# Mutations in a nanobody designed against a bacterial toxin

Target, a bacterial toxin: MKFEWDEAKNSVLKKTRNVCFEDVLVAMSEDRLLDVVPHHNQERYAHQKLFIVKIRAYVYYVPFVEDDEKIFLKNIIPSRKYQKYYTQEKSNG

Starting nanobody (VHH), numbered sequentially along the chain: QVQLVESGGGLVQPGGSLRLSCAASGFASSFMPRNWYRQVPGQGLEWVTSINFMGKEKYADSVKGRFTVSRDNPKSTVSLQMNSLKPEDTGVYYCMAKGSLPPGYEHWGQGTQVTVSS

In silico complex, binder last:
């Protein structure tokens, strides 16, 4: 199983959000994959799923598509929903 | 719904080998970390080994060098190769996958018996 992404998109993410797709791989390797869910907009983004990952102090969702050989990462987006959930769960637990 | 099924347990002599399997089904089950625990007679539940989606392995000191965990992500299956088995390895072996909704939720299999005896 290989991970792939658009390197131009990766460069934009580094510049604008201070995250990159390599950070997603590190997070997954370090047991910070919190969930995998279907994309919330199936009409526009059918066949996409979301990794929910924690990178440093913040939680992101990462749209991806997959086939038998590879996982293609599309974006890294801050998740207010899972950020609140994770923070609340950690405080209570 | 995520479901886990263990298999491969049995009776084996000391020094022998067994290979356990944990097959998972359900949405996104192939991405979940897998853990092996065992219930040894007269003792509590003991963590044995884990492997995450990226293949990072961890082992309890009591099994290092004797047990090897591996995963086949396309098949959503994790295997536990147990070599140089000892009577103290006797117990019920459980596969567990930790889900993220809610964080910390644990999916457990029904277990498979391993008996190491002359």
């Amino acid at each position: 199983m290989k991970f792939e992404w658009d390197e131009a998109k990766n460069s934009v993410l580094k510049k604008t959000r201070n995250v990159c797709f390599e950070d997603v791989l590190v997070a997954m390797s370090e047991d910070r994959l919190l969930d995998v869910v279907p994309h919330h907009n199936q009409e526009r983004y059918a066949h996409q799923k979301l990794f929910i990952v924690k990178i440093r102090a913040y939680v992101y969702y990462v749209p991806f598509v997959e086939d038998d050989e590879k996982i293609f990462l599309k974006n890294i987006i801050p998740s207010r929903k899972y950020q609140k959930y994770y923070t609340q769960e950690k405080s209570n637990g | 719904q995520v479901q886990l099924v263990e298999s491969g347990g049995g009776l084996v002599q000391p020094g022998g080998s067994l290979r356990l399997s944990c097959a998972a089904s359900g949405f996104a089950s192939s991405f979940m970390p897998r853990n092996w625990y065992r219930q040894v007679p007269g003792q509590g539940l003991e963590w044995v080994t884990s492997i995450n989606f990226m293949g990072k392995e961890k082992y309890a000191d009591s099994v290092k060098g004797r047990f090897t965990v591996s995963r086949d992500n396309p098949k959503s299956t994790v295997s536990l190769q147990m070599n140089s088995l000892k009577p103290e390895d006797t117990g019920v072996y459980y596969c567990m996958a930790k889900g993220s909704l809610p964080p910390g939720y644990e999916h457990w299999g029904q277990g498979t018996q391993v008996t190491v005896s002359s």

All structures and changes in binding described here are computed predictions, not measurements.

1. L101A leaves predicted binding essentially unchanged. The nanobody's L101 lies in CDR3 and makes no persistent contact with the toxin in the starting design, nor does the alanine that replaces it. Shortening a side chain that is not engaged would be expected to cost little. The starting design remains the running best.

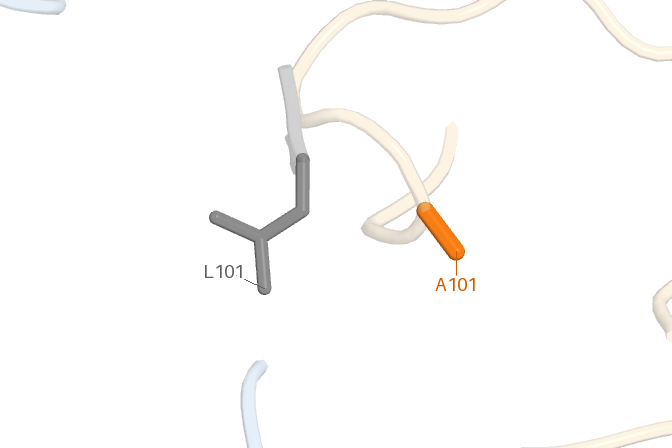
L101A, with the old binder overlaid on the new pose, the old side chain in gray and the new one in orange; target residues, blue in the close-ups, are too distant to be drawn here. These views use one predicted model apiece and draw its polar contacts as dashes; the description keeps to bonds found in a majority of the models.

2. P102N, at the next CDR3 position, is predicted to be neutral. The proline has no stable contact with the target, and the asparagine only grazes the toxin's helical residue Y85. The mutation exchanges a rigid ring for a more flexible, polar side chain, but the new amide finds no hydrogen-bond partner on the target. It is not carried forward.

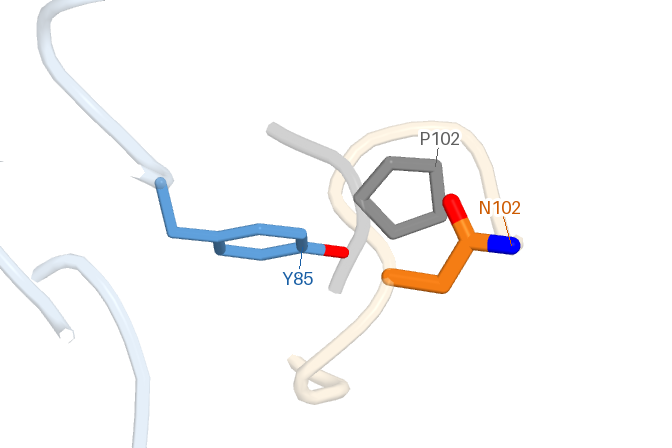
P102N, shown with target residue Y85.

3. The double mutant F31V/S100A is predicted to bind worse than the running best. In CDR1, F31 packs against a hydrophobic patch formed by the toxin's strand residues V36, F51 and F64. Valine keeps V36 and meets the target's L33, but no longer reaches the aromatic rings. In CDR3, S100 rests against the toxin's D35, whereas alanine merely brushes its L34. The lost aromatic packing is a plausible cause, although this mutant alone cannot separate the effects of the two mutations. Neither is kept.

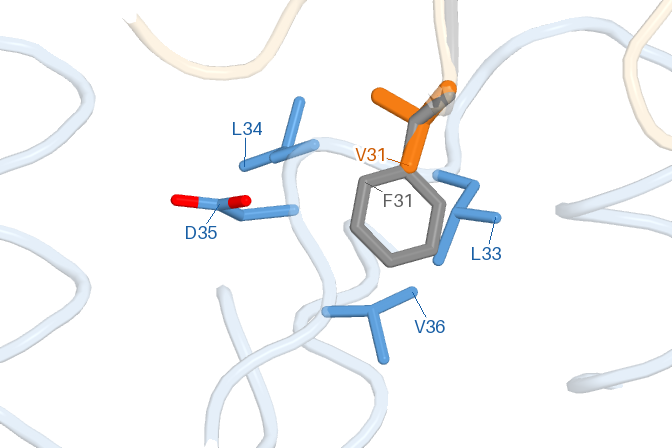
F31V, with the old binder overlaid on the new pose, shown with target residues L33, L34, D35 and V36.

4. With P103T, predicted binding is about the same. The CDR3 proline packs against the toxin's Y85, and the threonine forms a hydrogen bond with that same tyrosine. A nonpolar contact is thus traded for a polar one, apparently of similar value, and the starting design stays in place.

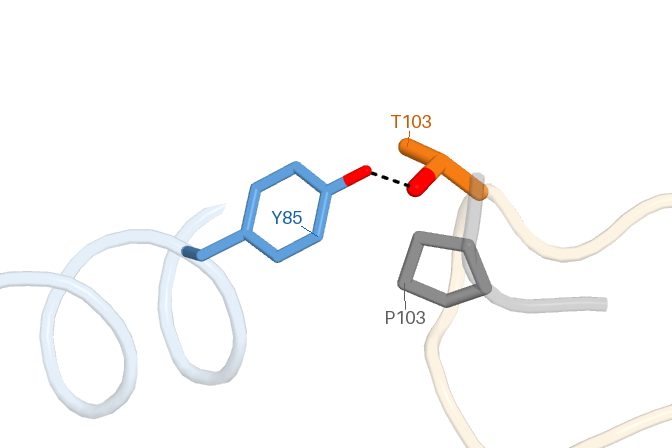
P103T, with the old binder overlaid on the new pose, shown with target residue Y85.

5. F31W is predicted to impair binding. Tryptophan retains the packing of phenylalanine against the toxin's V36, F51 and F64, and extends to its E66 and I71 as well. The contacts therefore do not explain the decline. One possibility is that the bulkier indole fits the patch less comfortably, lying against the charged E66 without forming a hydrogen bond to it. The mutation is dropped.

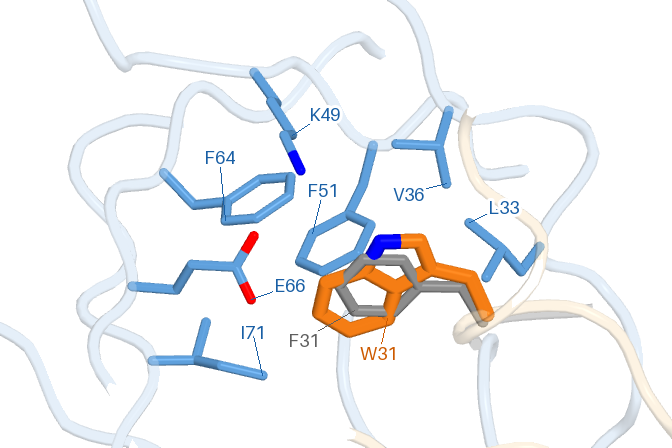
F31W, shown with target residues including V36, F51, F64, E66 and I71.

6. For K56H/P102M, predicted binding is reduced. The nanobody's K56, in CDR2, makes only glancing contact with the toxin's S29 and E30, and histidine keeps just the contact with S29. In CDR3, methionine skims the target's Y85, where proline had no lasting contact. Removing a positive charge near E30 may weaken an electrostatic attraction, but these marginal contacts explain little, and the loss cannot be assigned to either mutation. The running best is unchanged.

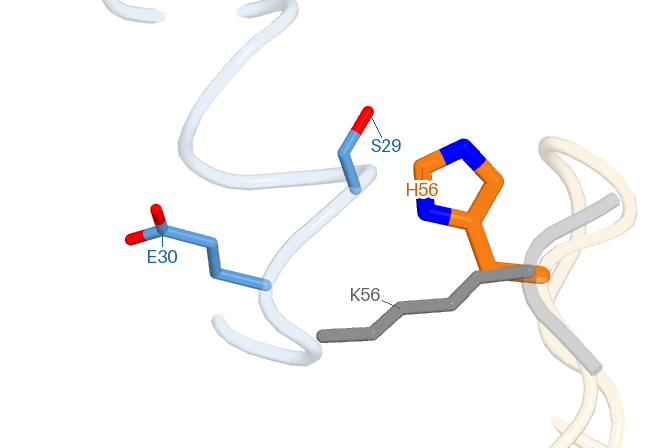
K56H, shown with target residues S29 and E30.

7. F53W is predicted to be strongly deleterious. In the running best, F53 of CDR2 packs against the toxin's F3 and I71, both on strands, and M28, on a helix. The tryptophan mutant yields no reliable binding pose, so its contacts cannot be described. This hydrophobic site may suit a phenyl ring but be unable to take the larger indole without disturbing the surrounding interface. F53 is retained.

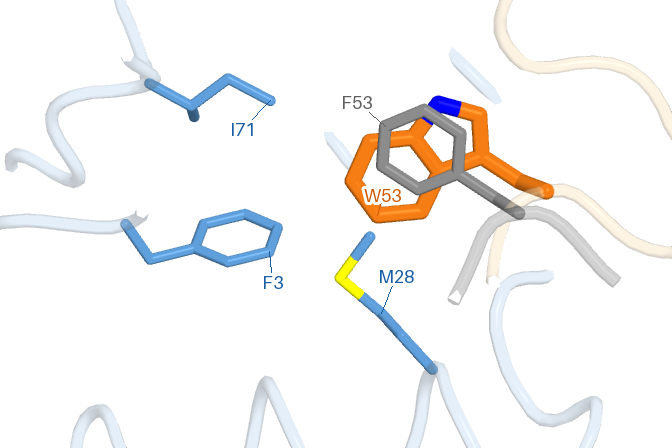
F53W, shown with target residues F3, M28 and I71.

8. Predicted binding is much weaker for F27Y/N52D. The nanobody's F27, in CDR1, normally lies against the toxin's V37, P38 and K49, while N52, in CDR2, hydrogen-bonds to the backbone of the toxin's S29 and to its D31. The mutant cannot be placed on the target with confidence. Aspartate lacks the donor group of asparagine and would bring a negative charge close to D31, and tyrosine would add a hydroxyl to a largely nonpolar contact. Either could contribute, and both are discarded.

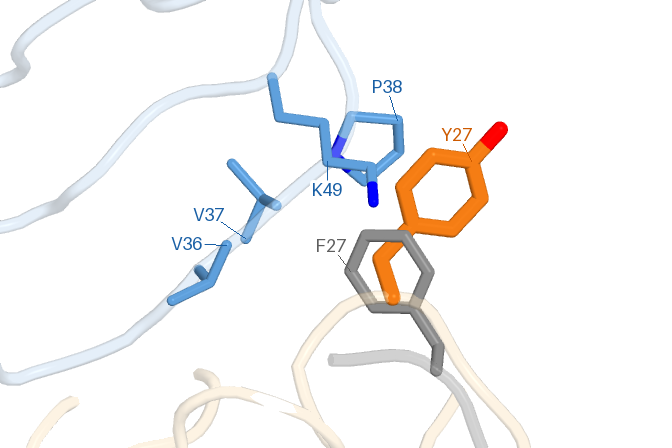
F27Y, shown with target residues V36, V37, P38 and K49.

9. F31W/F53H is predicted to bind far worse than the running best. The mutations replace the CDR1 ring that lies on the toxin's V36, F51 and F64 and the CDR2 ring that lies on its F3, M28 and I71, and no dependable pose results. F31W alone gives a smaller predicted loss (mutant 5), which suggests that F53H adds to the damage. A smaller, more polar imidazole would be a poor match for the hydrophobic surroundings of F53. The starting design is still the running best.

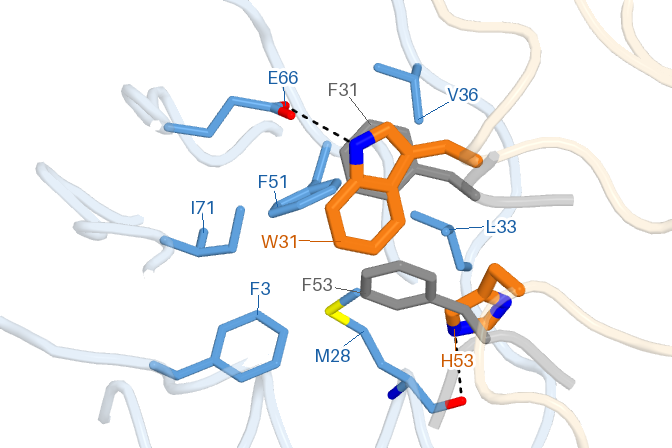
F31W/F53H, shown with target residues including F3, M28, V36, F51 and I71.

10. F31V on its own is predicted to impair binding. The valine packs only against the toxin's V36, giving up the contacts that phenylalanine makes with F51 and F64. The nanobody's F53 now reaches the target's F51, but this evidently does not compensate. F31V is therefore enough to produce a predicted loss like that of mutant 3, without S100A. Together with F31W, it suggests that the patch prefers a side chain about the size of a phenyl ring. The mutation is not adopted.

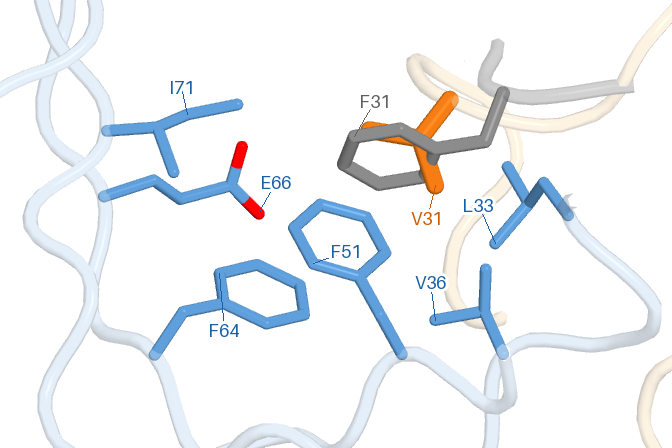
F31V, shown with target residues including V36, F51 and F64.

11. F31Y/P102N is predicted to improve binding. Tyrosine preserves the packing against the toxin's V36, F51 and F64 and adds hydrogen bonds to its K49 and E66, while the nanobody's N102 again only grazes the target's Y85. Elsewhere, F53 gains packing against the toxin's L33 and F51, L101 gains L34, and F27 loses K49. Because P102N alone is predicted to be neutral (mutant 2), F31Y is the likelier source of the gain, although it is not tested alone. Tyrosine appears to supply what valine and tryptophan do not: a ring of the original size, tipped with a hydroxyl that can both donate and accept hydrogen bonds at the charged rim of the patch. This mutant becomes the running best, and both mutations are carried forward.

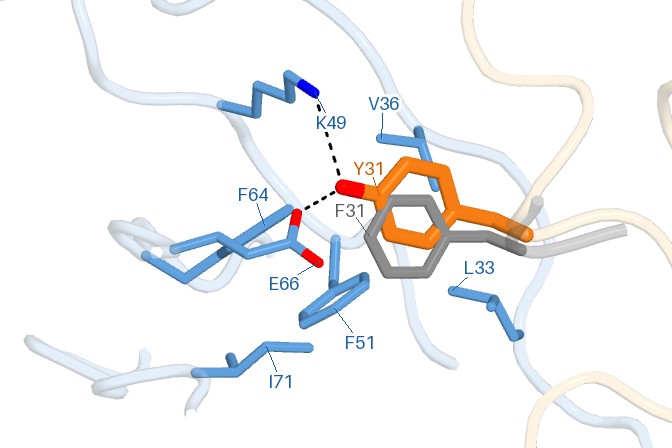
F31Y, shown with target residues including V36, K49, F51, F64 and E66.

12. With M54F added to the running best, predicted binding is sharply reduced. Methionine and phenylalanine at this CDR2 position pack against the same toxin residues, F3, M28 and S29, so the visible differences lie elsewhere. The nanobody's Y31 loses its hydrogen bond to the target's K49, and F53 loses L33 and F51. New packing of the nanobody's F27 against V36 and K49, and of its M32 against L33, does not make up for this. A rigid ring in place of the adaptable methionine chain may shift the nanobody enough to loosen the neighboring contacts. M54 is retained.

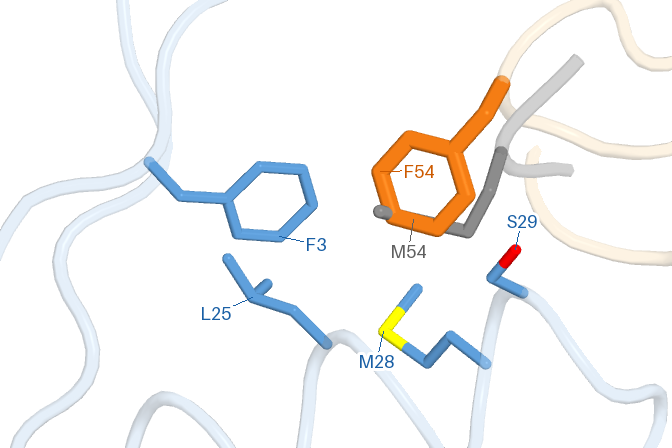
M54F, shown with target residues F3, L25, M28 and S29.

13. G99F is predicted to be beneficial. The CDR3 glycine has no side chain and makes only slight contact with the toxin's L34. Phenylalanine packs along the target's L33, L34, D35 and V36, where a loop leads into a strand, and the nanobody's F27 regains its contact with K49. The ring probably helps by covering a largely hydrophobic surface that glycine leaves open, so it adds packing without sacrificing an existing side chain. The running best now carries F31Y/G99F/P102N.

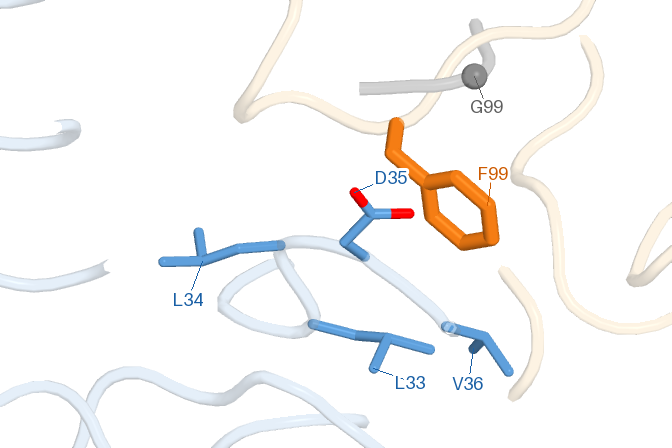
G99F, shown with target residues L33, L34, D35 and V36.

14. When L101A is made in this new background, predicted binding is effectively unchanged. Unlike in mutant 1, L101 is now engaged: it forms a main-chain hydrogen bond with the toxin's L34 and packs against L34 and the helical residues Y82, Y85 and Y86. Alanine keeps only the packing against L34, while the nanobody's S100 gains a hydrogen bond to the backbone of the toxin's D31. Either that bond offsets the loss or the leucine contributes less than its contacts suggest. The running best keeps L101.

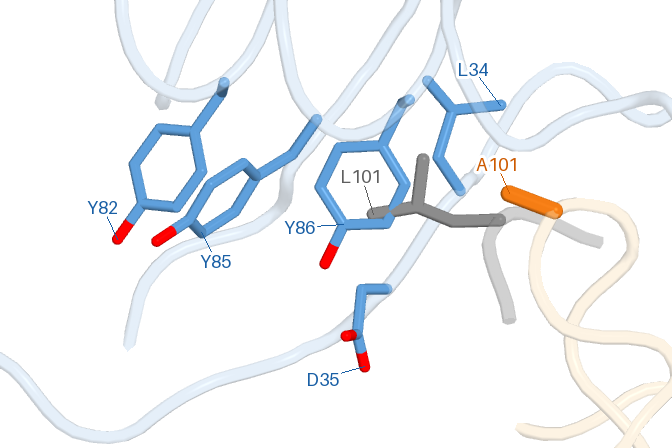
L101A, shown with target residues L34, D35, Y82, Y85 and Y86.

15. F53W/L101V is predicted to bind worse than the running best. Tryptophan packs against the toxin's F3, M28, F51 and I71 but lacks the contact that F53 makes with L33. Valine keeps the target's L34 and Y86 while losing Y82, Y85 and the main-chain hydrogen bond. Since position 101 tolerates alanine, and F53W alone is predicted to be strongly deleterious in the starting design, the tryptophan is the more probable cause. An effect of the branched valine cannot be excluded, and neither mutation is kept.

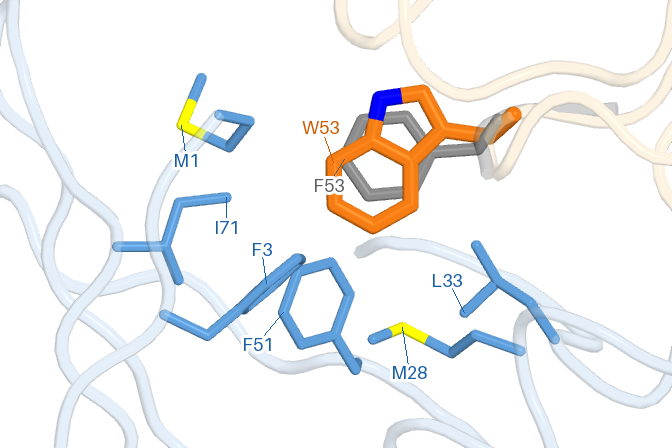
F53W, shown with target residues including F3, M28, L33, F51 and I71.

16. N52R is predicted to impair binding severely. Arginine packs against the toxin's D31 but reproduces neither the hydrogen bond of asparagine to that residue nor the one to the backbone of S29. The nanobody's K58 also loses its salt bridge with D31, and F53 loses the target's M28 and L33. S100 of CDR3 gains packing and a hydrogen bond with D31, without rescuing the mutant. Although a positive charge might seem suited to an aspartate, the long side chain probably disrupts an arrangement that depends on a short, neutral amide. N52 is retained.

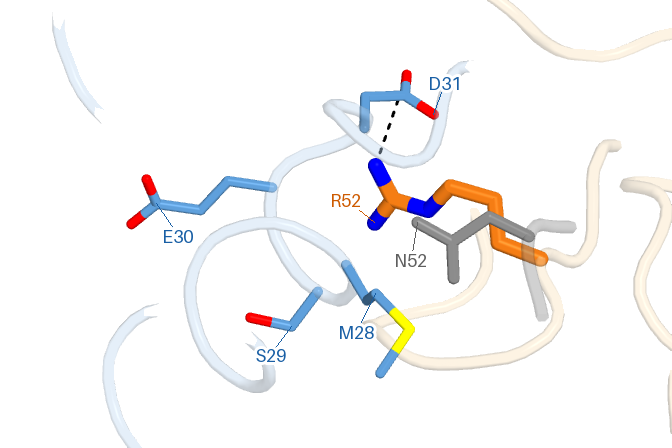
N52R, shown with target residues M28, S29, E30 and D31.

The best design overall is F31Y/G99F/P102N, obtained as mutant 13. It is predicted to bind far better than the starting design, and its interface is modelled with confidence.

Final nanobody sequence: QVQLVESGGGLVQPGGSLRLSCAASGFASSYMPRNWYRQVPGQGLEWVTSINFMGKEKYADSVKGRFTVSRDNPKSTVSLQMNSLKPEDTGVYYCMAKFSLNPGYEHWGQGTQVTVSS

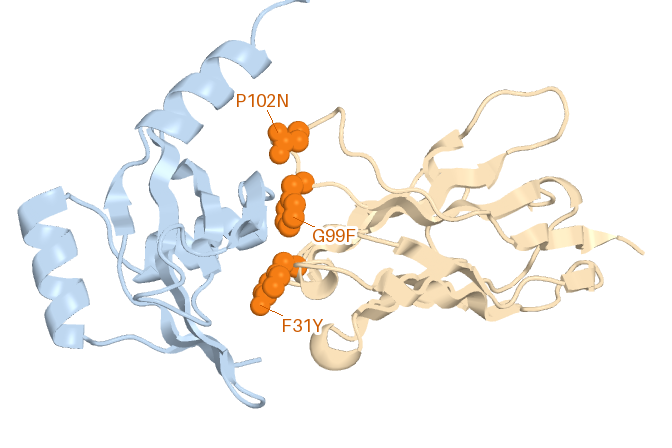
The final complex, with the target in pale blue, the binder in pale orange and the side chains that differ from the start as orange spheres.

For this toxin, the predictions favor closely fitted hydrophobic side chains bordered by specific polar contacts. Nanobody position 31 is best served by tyrosine, which covers the target's V36, F51 and F64 and hydrogen-bonds to its K49 and E66. Position 53 favors phenylalanine against the toxin's F3, M28, L33, F51 and I71, with a flexible methionine beside it at 54. Position 99 benefits from phenylalanine along the target's L33 to V36. At 52, asparagine provides hydrogen bonds to the toxin's S29 backbone and D31, alongside a salt bridge from the nanobody's K58 to D31. The nanobody's F27 and A28 add packing against the target's strand from V36 to P38, though neither is tested alone.

CDR3 positions 101 to 103 appear more tolerant, even though in the final design L101 packs against the toxin's L34 and helical tyrosines, N102 hydrogen-bonds to its D35, and P103 rests on its E89. The predictions argue against valine or tryptophan at nanobody position 31, tryptophan and probably histidine at 53, phenylalanine at 54, and arginine at 52, where aspartate is also suspect. They favor added bulk where target surface lies uncovered, as at position 99, and disfavor enlarging rings that already fit.